# Side-chain preferences of an antibody Fv against nitrogen regulatory protein P-II

A phenylalanine amid aliphatic β-strand residues marked the binding site on nitrogen regulatory protein P-II from the Terrabacteria group. All structures and binding effects described here were computed, and none was measured experimentally.

Target sequence: MAENMKALFVIVNAGFSEQIVEVAQKHGARGATVIPARGTGKKFVKVLGIQYEPEREILLSVVEDEIAHKIAADVKENYGKATPTNGLCFILPVSDYLFKD

Starting Fv: VH: QVQLVQSGAEVKKPGSSVKVSCKASGGTSDLYMISWVRQAPGQGLEYLGYIIPIIDIDNYNEKFKGRVTITADKSTSTAYMELSSLRSEDTAVYYCARKPLFFPPGGPSPEVWGQGTMVTVSS VL: DVVMTQSPLSLPVTLGQPASISCRSSQSLLSSNGNDSLNWFQQRPGQSPRRLIYKYPIRASGVPDRFSGSGSGTDFTLKISRVEAEDVGVYYCMQDLRLPFTFGQGTKLEIK

Structure prediction before any mutation:
């Protein structure tokens, strides 16, 4: 059971995490942590020599592998880079850590 | 459980830099967030920024943009905060704090705090 | 920046009596998950802060049940049903909904 759990990170433009929480719940996620993000140590958008750092939100949910992939596919198809949400997903393994509600 | 041990007190001159370390022990998860918070003598708490090492994302309070850099070394379970161009008003105790990202859902509120590192900036 | 305003800033209390600390935010702290993004920390003299309440109003592990939170949206109250000597210290509210995360000014609880 725990061996099939994954950490799903969904990074979206600020203001769009509510949509992604709904997507996650639709596919069976029980909860999520939402972390506001702005500024980047690694990623910049440059306009005329000026660096801009978009406001983002990071959604974390720990879900079964099948659910993680369903959410990621939904985000990629419906909330991806060509949409205002500009969603990006990471699915990472979870070693021997107990899931807590 | 997880304990955070910070580097020792430092006395610095204006214009220099300081790098404070924060070593975690007792944790088994690599899904965590490290926050840095400071407290000037007799004053309240002020948030500096955070890092999420597993996805290599760091974020800063804009008040400190360009002066604060937060990094992490996962191999040693150590996070770092570097503050440059020091001024007398940067005299404070600097805390690191850790939140495991699995629990609790909802937000980044720090769970475990380091003992604090006093940084004194004086001529 | 979200402004967090605490009252009172100084709170002398008689041992065994209740205490209440108010925290107001300049904007709603209701998150997309339906919980208020409001936290309470205790800082005893000479110590690091300790989390009391998170994912408002859930009590953190190891925190006595005499501590509780009430309120929502922009108005929050930390309650201590019976003040004990170990409760002396400064109490901070913190919002973690919007960057930068911000704290209230602190409320110093003292025994009369």
């Amino acid at each position: 059971m725990a061996e099939n759990m994954k950490a799903l990170f969904v990074i979206v433009n600020a203001g769009f995490s509510e949509q992604i929480v709904e997507v996650a719940q639709k596919h069976g996620a029980r909860g999520a942590t939402v972390i506001p993000a702005r500024g980047t140590g690694k990623k910049f958008v440059k306009v005329l020599g000026i660096q801009y750092e978009p406001e983002r939100e990071i959604l974390l949910s720990v879900v079964e592998d099948e659910i993680a992939h369903k959410i990621a596919a939904d985000v990629k198809e419906n909330y991806g880079k060509a949409t205002p949400t500009n969603g990006l997903c990471f699915i990472l393994p979870v070693s021997d850590y107990l899931f807590k509600d | 459980q997880v304990q955070l041990v910070q580097s020792g007190a430092e006395v610095k001159k204006p214009g220099s830099s300081v790098k404070v370390s924060c070593k975690a022990s007792g944790g088994t998860s690599d899904l965590y967030m490290i926050s840095w918070v400071r407290q000037a003598p007799g004053q309240g708490l002020e948030y500096l920024g955070y890092i999420i090492p597993i996805i290599d994302i760091d974020n800063y309070n804009e008040k400190f943009k360009g002066r604060v850099t937060i990094t992490a070394d996962k191999s040693t379970s150590t996070a770092y905060m570097e503050l440059s161009s020091l001024r007398s008003e940067d005299t404070a105790v600097y805390y690191c704090a850790r939140k495991p990202l699995f629990f609790p859902p909802g937000g980044p509120s720090p769970e475990v705090w380091g003992q604090g590192t006093m940084v004194t900036v004086s001529s | 920046d979200v402004v967090m305003t605490q009252s009172p800033l100084s709170l002398p209390v008689t041992l065994g009596q209740p205490a209440s600390i108010s925290c107001r935010s300049s904007q709603s702290l209701l998150s997309s998950n339906g919980n208020d993004s409001l936290n309470w920390f205790q800082q005893r003299p000479g110590q690091s802060p300790r989390r009391l309440i998170y994912k408002y109003p859930i009590r953190a592990s190891g925190v006595p049940d005499r501590f509780s939170g009430s309120g929502s949206g922009t108005d929050f109250t930390l309650k201590i049903s019976r003040v004990e000597a170990e409760d002396v210290g400064v109490y901070y509210c913190m919002q973690d909904l919007r960057l930068p995360f911000t704290f209230g000014q602190g409320t110093k609880l003292e025994i009369k």

Numbering is sequential along each chain and follows no antibody scheme. Antibody residues are labelled heavy or light, and unlabelled residues belong to the target.

In the starting model, this phenylalanine, Phe9, met heavy Leu31, heavy Ile54, heavy Ile55 and heavy Leu101, while CDR-L3 lay along Pro36 to Arg38. Each variant was built on and compared with the reference, the best design up to that point.

## CDR-H3 and the CDR-L1 edge

Heavy Pro105Leu in CDR-H3, with light Asn33Asp in CDR-L1, ranked higher than the starting design. The proline had grazed Ala32 and Thr33, and the leucine grazed only Thr33. Light Asp33 gave up the asparagine's hydrogen bond to the Ala32 backbone. Elsewhere, heavy Leu31 reached Leu60, heavy Pro104 reached Gly31, and heavy Glu62 no longer sat near the like-charged Glu53. The benefit may therefore have been indirect. Both edits entered the reference.

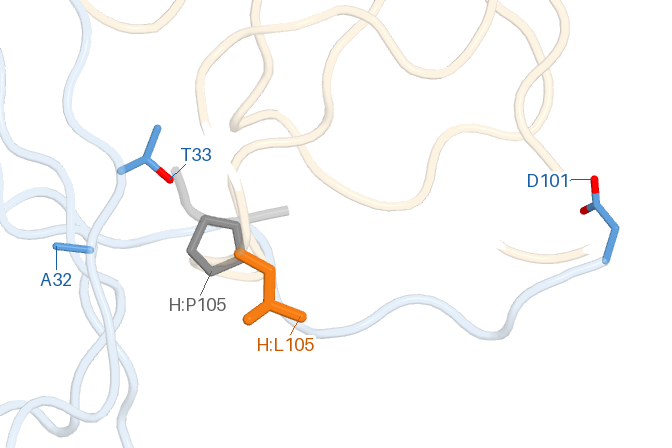
Heavy Pro105Leu near target Ala32, Thr33 and Asp101, with the old side chain gray, the new one orange and target residues blue. Only one of the repeated predictions is pictured each time, with dashes for its possible hydrogen bonds; the discussion ignores those that don't recur across predictions.

Heavy Pro104Leu in CDR-H3 and light Leu97Met in CDR-L3 left the ranking about the same. Heavy Leu104 exchanged the proline's contact with Gly31 for Val62, Leu98 and Phe99, while light position 97 still only brushed Pro36. The pose shifted and heavy Phe102 lost Val94, possibly offsetting the new hydrophobic contacts. The reference stood.

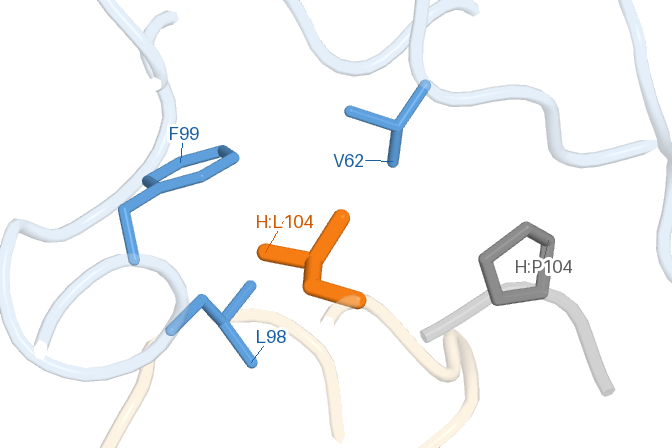
Heavy Pro104Leu near target Val62, Leu98 and Phe99, with the old binder superposed on the new pose.

A variant combining heavy Asp58Gln in CDR-H2 with light Ser32Tyr in CDR-L1 ranked level with the reference and was not kept. Heavy position 58 went from no stable contact to a marginal one with Arg38. The tyrosine rested against Glu18 as the serine had, so its larger ring found no new partner.

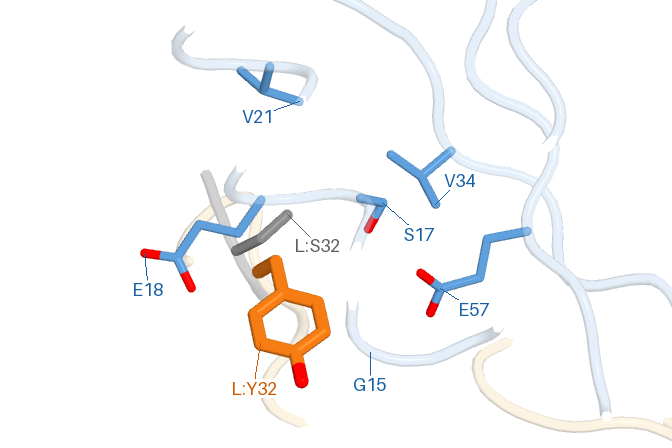
Light Ser32Tyr among target residues including Ser17, Glu18 and Val21.

Heavy Phe102Tyr in CDR-H3, together with light Ser32Arg, was predicted to bind better. The tyrosine preserved the ring's contacts with Val62, Val94 and Tyr97. The arginine stayed against Glu18 and added a backbone hydrogen bond to it, and its positive charge plausibly suited this acidic helix residue. Neither edit was tested alone, and both were carried forward.

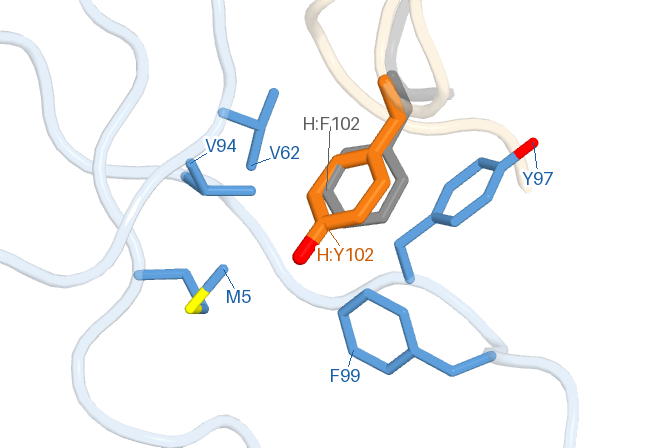
Heavy Phe102Tyr among target Met5, Val62, Val94, Tyr97 and Phe99.

## The β-sheet face and its borders

Heavy Leu31Ile, in CDR-H1, ranked lower and was discarded. The leucine had lain against Ala7 and Phe9, whereas the isoleucine kept Ala7 but traded Phe9 for Leu60 and Val94. Heavy Pro104 also lost Ala32. Because the two side chains are isomers, the result pointed to shape: branching nearer the backbone probably fitted less well beside the Phe9 ring.

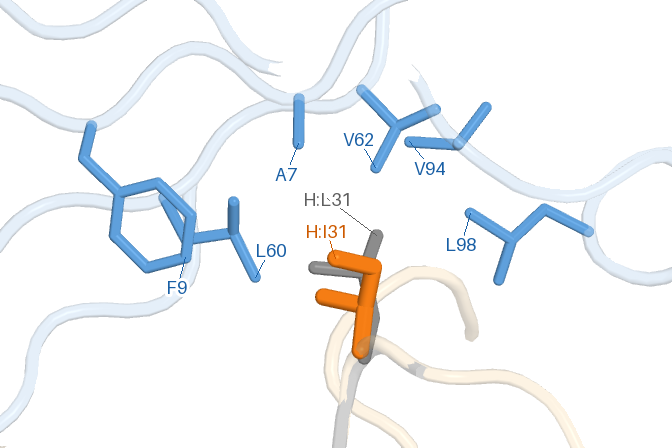
Heavy Leu31Ile among target residues including Ala7, Phe9, Leu60 and Val94.

The pairing of heavy Ser29Trp in CDR-H1 with heavy Asp56Leu in CDR-H2 was expected to reduce affinity and was dropped. The serine had touched Tyr97, but the tryptophan found no stable partner, perhaps because it was too bulky for that spot. Heavy position 56 had no steady contact before or after. A new salt bridge from heavy Glu62 to Arg38 evidently did not compensate.

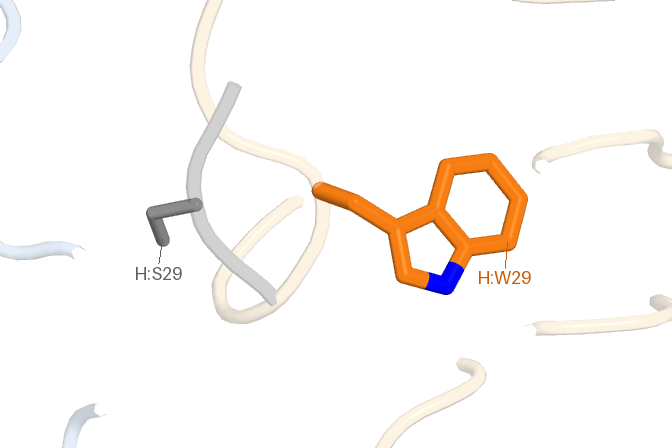
Heavy Ser29Trp, with the old binder superposed on the new pose and no target residue near enough to draw.

With heavy Ile55Phe and heavy Asn59Gly, both in CDR-H2, the Fv ranked far worse. Heavy Phe55 kept Phe9 and added Ala7. The glycine, however, lost the asparagine's contacts with Ala37 and Arg38, including a hydrogen bond to the Arg38 backbone, and only skimmed Gly39 to Gly41. The pose shifted, parting heavy Leu31 from Ala7 and Phe9, and heavy Met33 from Ile35. Either the added bulk or the missing side chain could have been responsible, and neither edit was kept.

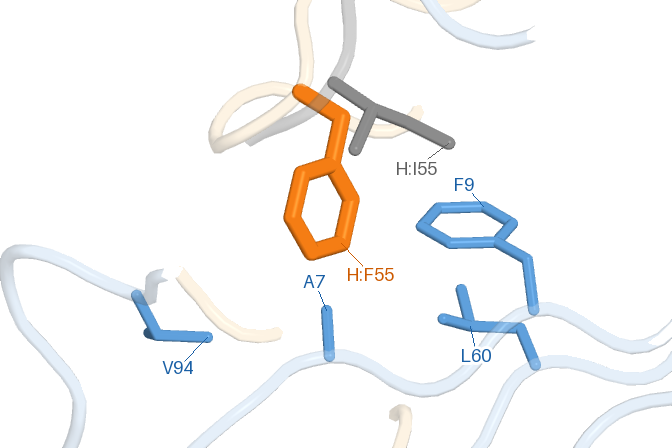
Heavy Ile55Phe near target Ala7, Phe9, Leu60 and Val94, with the old binder superposed on the new pose.

Heavy Leu31Val, with light Leu99Met in CDR-L3, was predicted to bind worse and was set aside. The valine met Leu60 and Val94 in place of Ala7 and Phe9, so a β-branched residue again missed the ring. The methionine retained Pro36 and a backbone hydrogen bond to Arg38, but lost the leucine's close fit against Ala37 and Arg38. Both edits may have contributed.

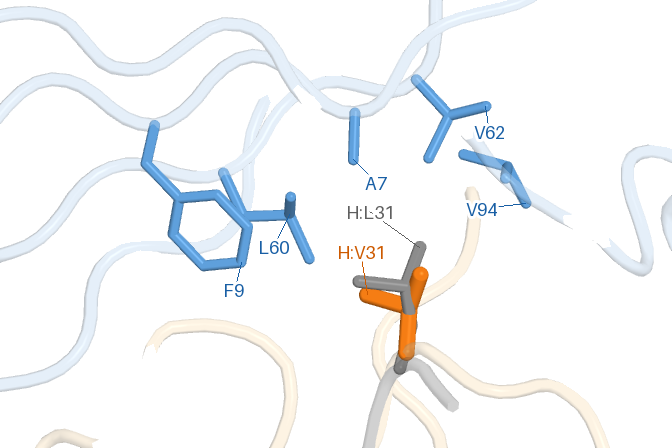
Heavy Leu31Val among target Ala7, Phe9, Leu60, Val62 and Val94.

## The base of CDR-H3 and neighbouring loops

Heavy Thr28Met in CDR-H1 plus heavy Leu101Val in CDR-H3 ranked much lower, leaving the reference unchanged. Heavy position 28 remained marginal, brushing Asp96 as well as Tyr97. Heavy Leu101 had spanned Ile35 and Leu60, while the shorter valine reached only Leu60. Losing this hydrophobic bridge between strands was the likelier cause, although the edits were not separated.

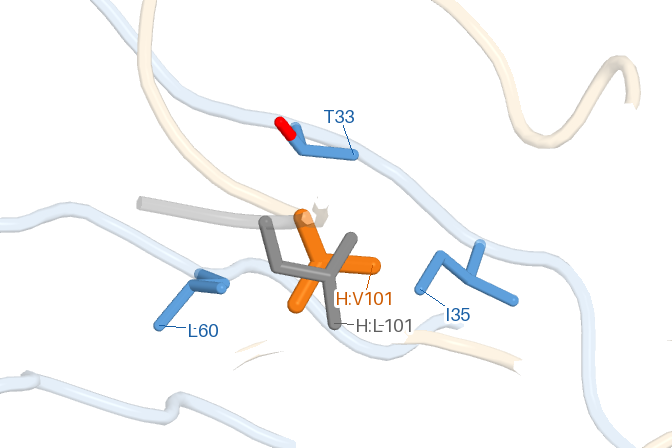
Heavy Leu101Val near target Thr33, Ile35 and Leu60.

Combining heavy Tyr50Arg in CDR-H2 with heavy Tyr102Gly was expected to reduce affinity sharply. The arginine preserved a hydrogen bond to the Pro36 backbone but lost the ring's contact with Ile35. The glycine removed the side chain that had covered Val62, Val94 and Tyr97, leaving faint contact with Leu60 and Val62. The pose moved, and heavy Met33 and heavy Ile57 lost Ile35 and Ile58, respectively. Uncovering so much nonpolar surface probably explained the decline, and the variant was rejected.

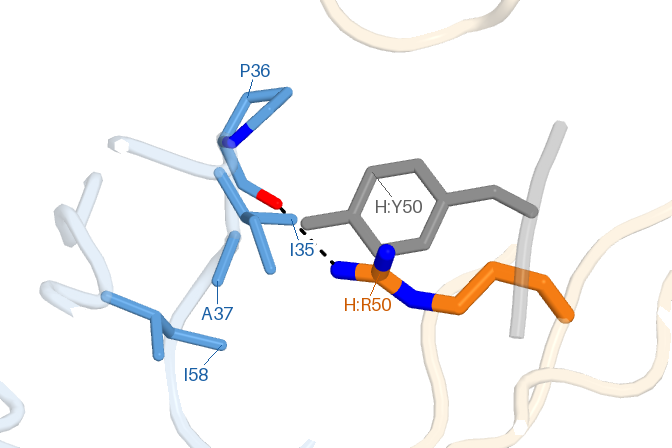
Heavy Tyr50Arg near target Ile35, Pro36, Ala37 and Ile58.

Heavy Pro100Trp, in CDR-H3, made no clear difference to the ranking and was not adopted. Neither residue engaged the target steadily. Light Leu99 no longer lay closely against Arg38, and heavy Glu62 approached Glu53, without evident cost.

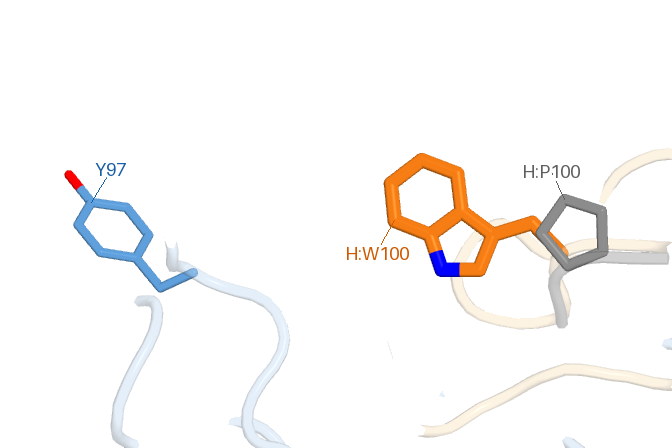
Heavy Pro100Trp near target Tyr97.

Heavy Pro100Tyr ranked about equal to the reference, which was retained. The tyrosine, like the proline, made no lasting contact. This position appeared to tolerate large rings without putting them to use.

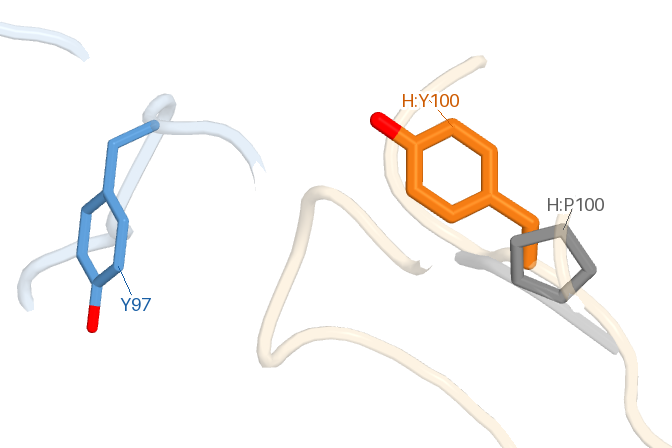
Heavy Pro100Tyr near target Tyr97.

## The Pro36–Arg38 segment and the rim

Heavy Asn59Tyr was expected to enhance affinity and gave the new reference. The asparagine had contacted Ala37 and Arg38 and hydrogen-bonded to the Arg38 backbone, whereas the tyrosine simply lay against Arg38. An aromatic ring offers an arginine a broad surface and potentially a cation–π interaction, which may have outweighed the lost bond. As the only edit in this variant, it accounted for the predicted gain.

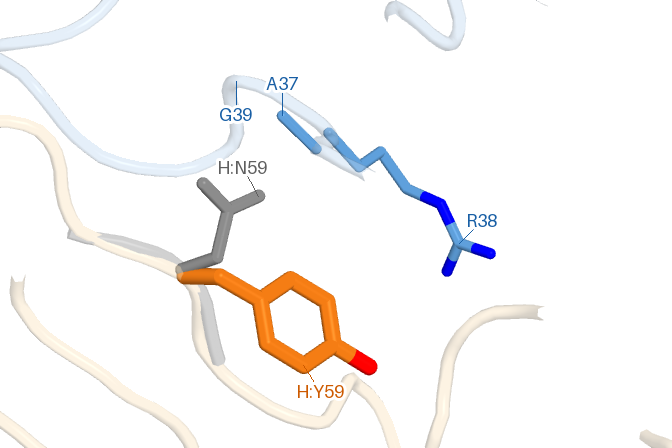
Heavy Asn59Tyr near target Ala37, Arg38 and Gly39.

Light Asp33Met left predicted binding essentially unchanged and was not carried forward. The aspartate had no stable partner, while the methionine reached Val21 and Val34. Heavy Gly106 also gained a backbone hydrogen bond to Thr33. The contacts did not explain the lack of improvement.

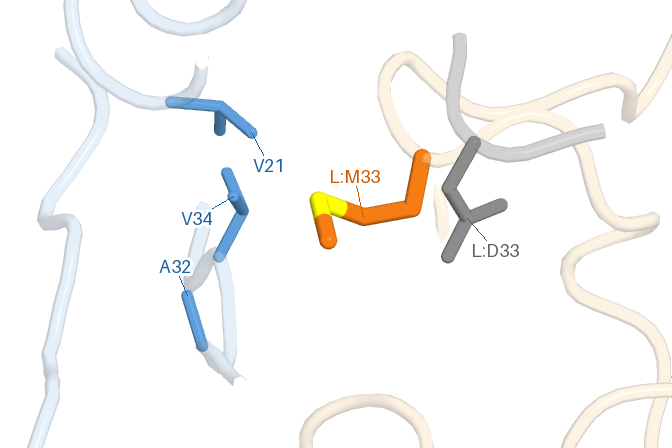
Light Asp33Met near target Val21, Ala32 and Val34.

The adjacent CDR-L3 edits light Pro100Tyr and light Phe101Tyr ranked far lower and were discarded. The proline had grazed Arg38 and the phenylalanine had rested on Pro36, but neither tyrosine held a contact. In the shifted pose, light Leu99 reached Ile35 while heavy Met33 and heavy Tyr50 lost it. Replacing the rigid proline or adding a hydroxyl to the neighbouring ring may have disturbed the loop.

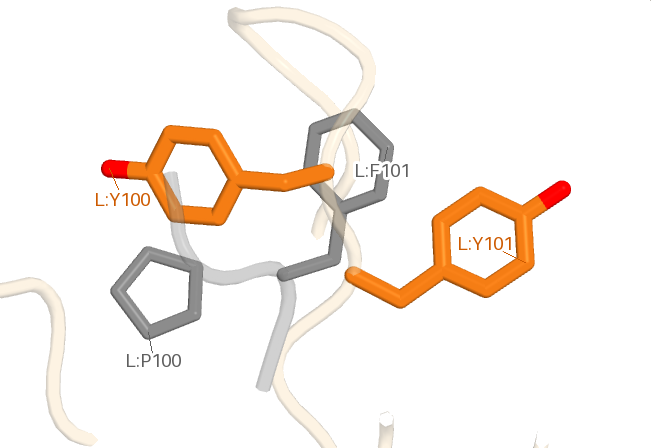
Light Pro100Tyr and light Phe101Tyr, with the old binder superposed on the new pose and no target residue near enough to draw.

Heavy Asp30Asn in CDR-H1, with heavy Tyr102Ile, ranked on a par with the reference and did not replace it. The aspartate had hydrogen-bonded to Ser95, and the asparagine lay against that residue and bonded to its backbone. The isoleucine kept Val94 but exchanged Val62 and Tyr97 for Asp96. At least in this pairing, a sizeable aliphatic side chain seemed able to stand in for the ring.

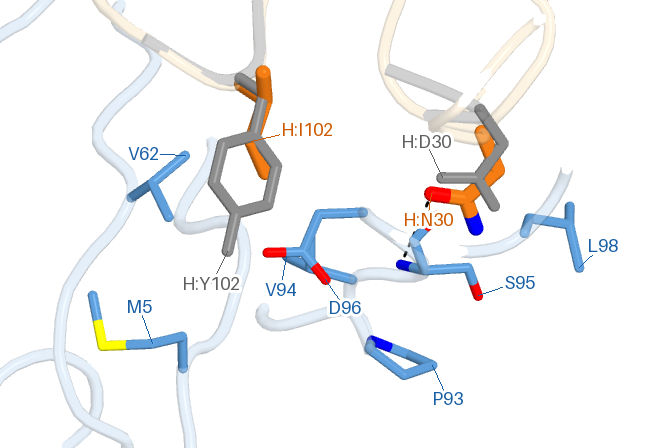
Heavy Tyr102Ile and heavy Asp30Asn among target residues including Val62, Val94, Ser95 and Asp96.

Light Asp33Asn with light Leu99Lys was predicted to bind far worse and was not kept. The Fv could not be placed reliably on the target, so no new contacts could be assigned. Light Asp33 had lacked a steady partner, and asparagine there had been compatible with the starting pose. Suspicion thus fell on the lysine, which replaced a leucine fitted along Pro36 to Arg38 and would have brought positive charge near that arginine.

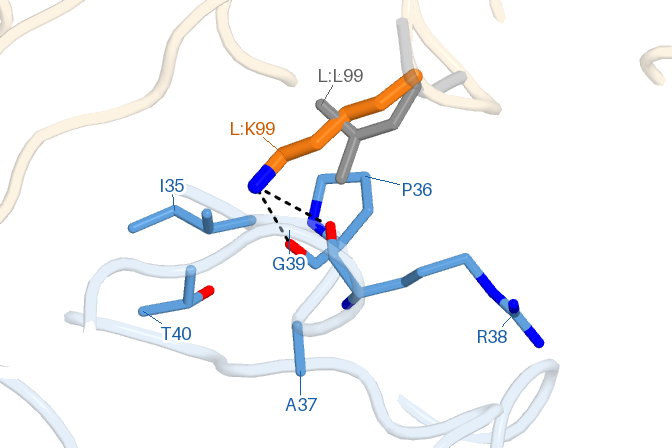
Light Leu99Lys with target residues Ile35 through Thr40.

## The interface as a whole

The best design was the reference established by heavy Asn59Tyr, which also carried heavy Phe102Tyr, heavy Pro105Leu, light Ser32Arg and light Asn33Asp. It ranked far higher than the starting Fv, and its interface was predicted with confidence.

Final Fv: VH: QVQLVQSGAEVKKPGSSVKVSCKASGGTSDLYMISWVRQAPGQGLEYLGYIIPIIDIDYYNEKFKGRVTITADKSTSTAYMELSSLRSEDTAVYYCARKPLYFPLGGPSPEVWGQGTMVTVSS VL: DVVMTQSPLSLPVTLGQPASISCRSSQSLLSRDGNDSLNWFQQRPGQSPRRLIYKYPIRASGVPDRFSGSGSGTDFTLKISRVEAEDVGVYYCMQDLRLPFTFGQGTKLEIK

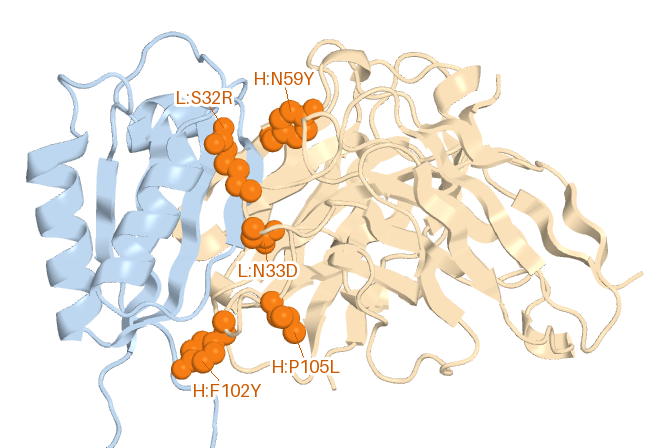
The final complex, with the target pale blue, the binder pale orange and side chains that differ from the start as orange spheres.

The predictions favored closely fitted hydrophobic cover for the β-sheet. This meant leucine at heavy 31 against Phe9, supported by isoleucines at heavy 54 and heavy 55, and leucine at heavy 101 across Ile35 and Leu60. Heavy Met33 and heavy Tyr50 also covered Ile35, and heavy 102 suited a substantial aromatic or aliphatic side chain at Val94. Along Pro36 to Arg38, the models favored tyrosine at heavy 59, leucine at light 99 and phenylalanine at light 101. Arginine at light 32 appeared to suit Glu18.

Single edits supported the preferences at heavy 31 and heavy 59, while the others rested on paired edits or modelled contacts. The predictions argued against β-branching at heavy 31 or heavy 101, glycine at heavy 59 or heavy 102, positive charge at heavy 50 or light 99, and replacing light Pro100 and light Phe101 together with tyrosines. Extra hydrophobic contacts at the rim did not by themselves improve predicted binding.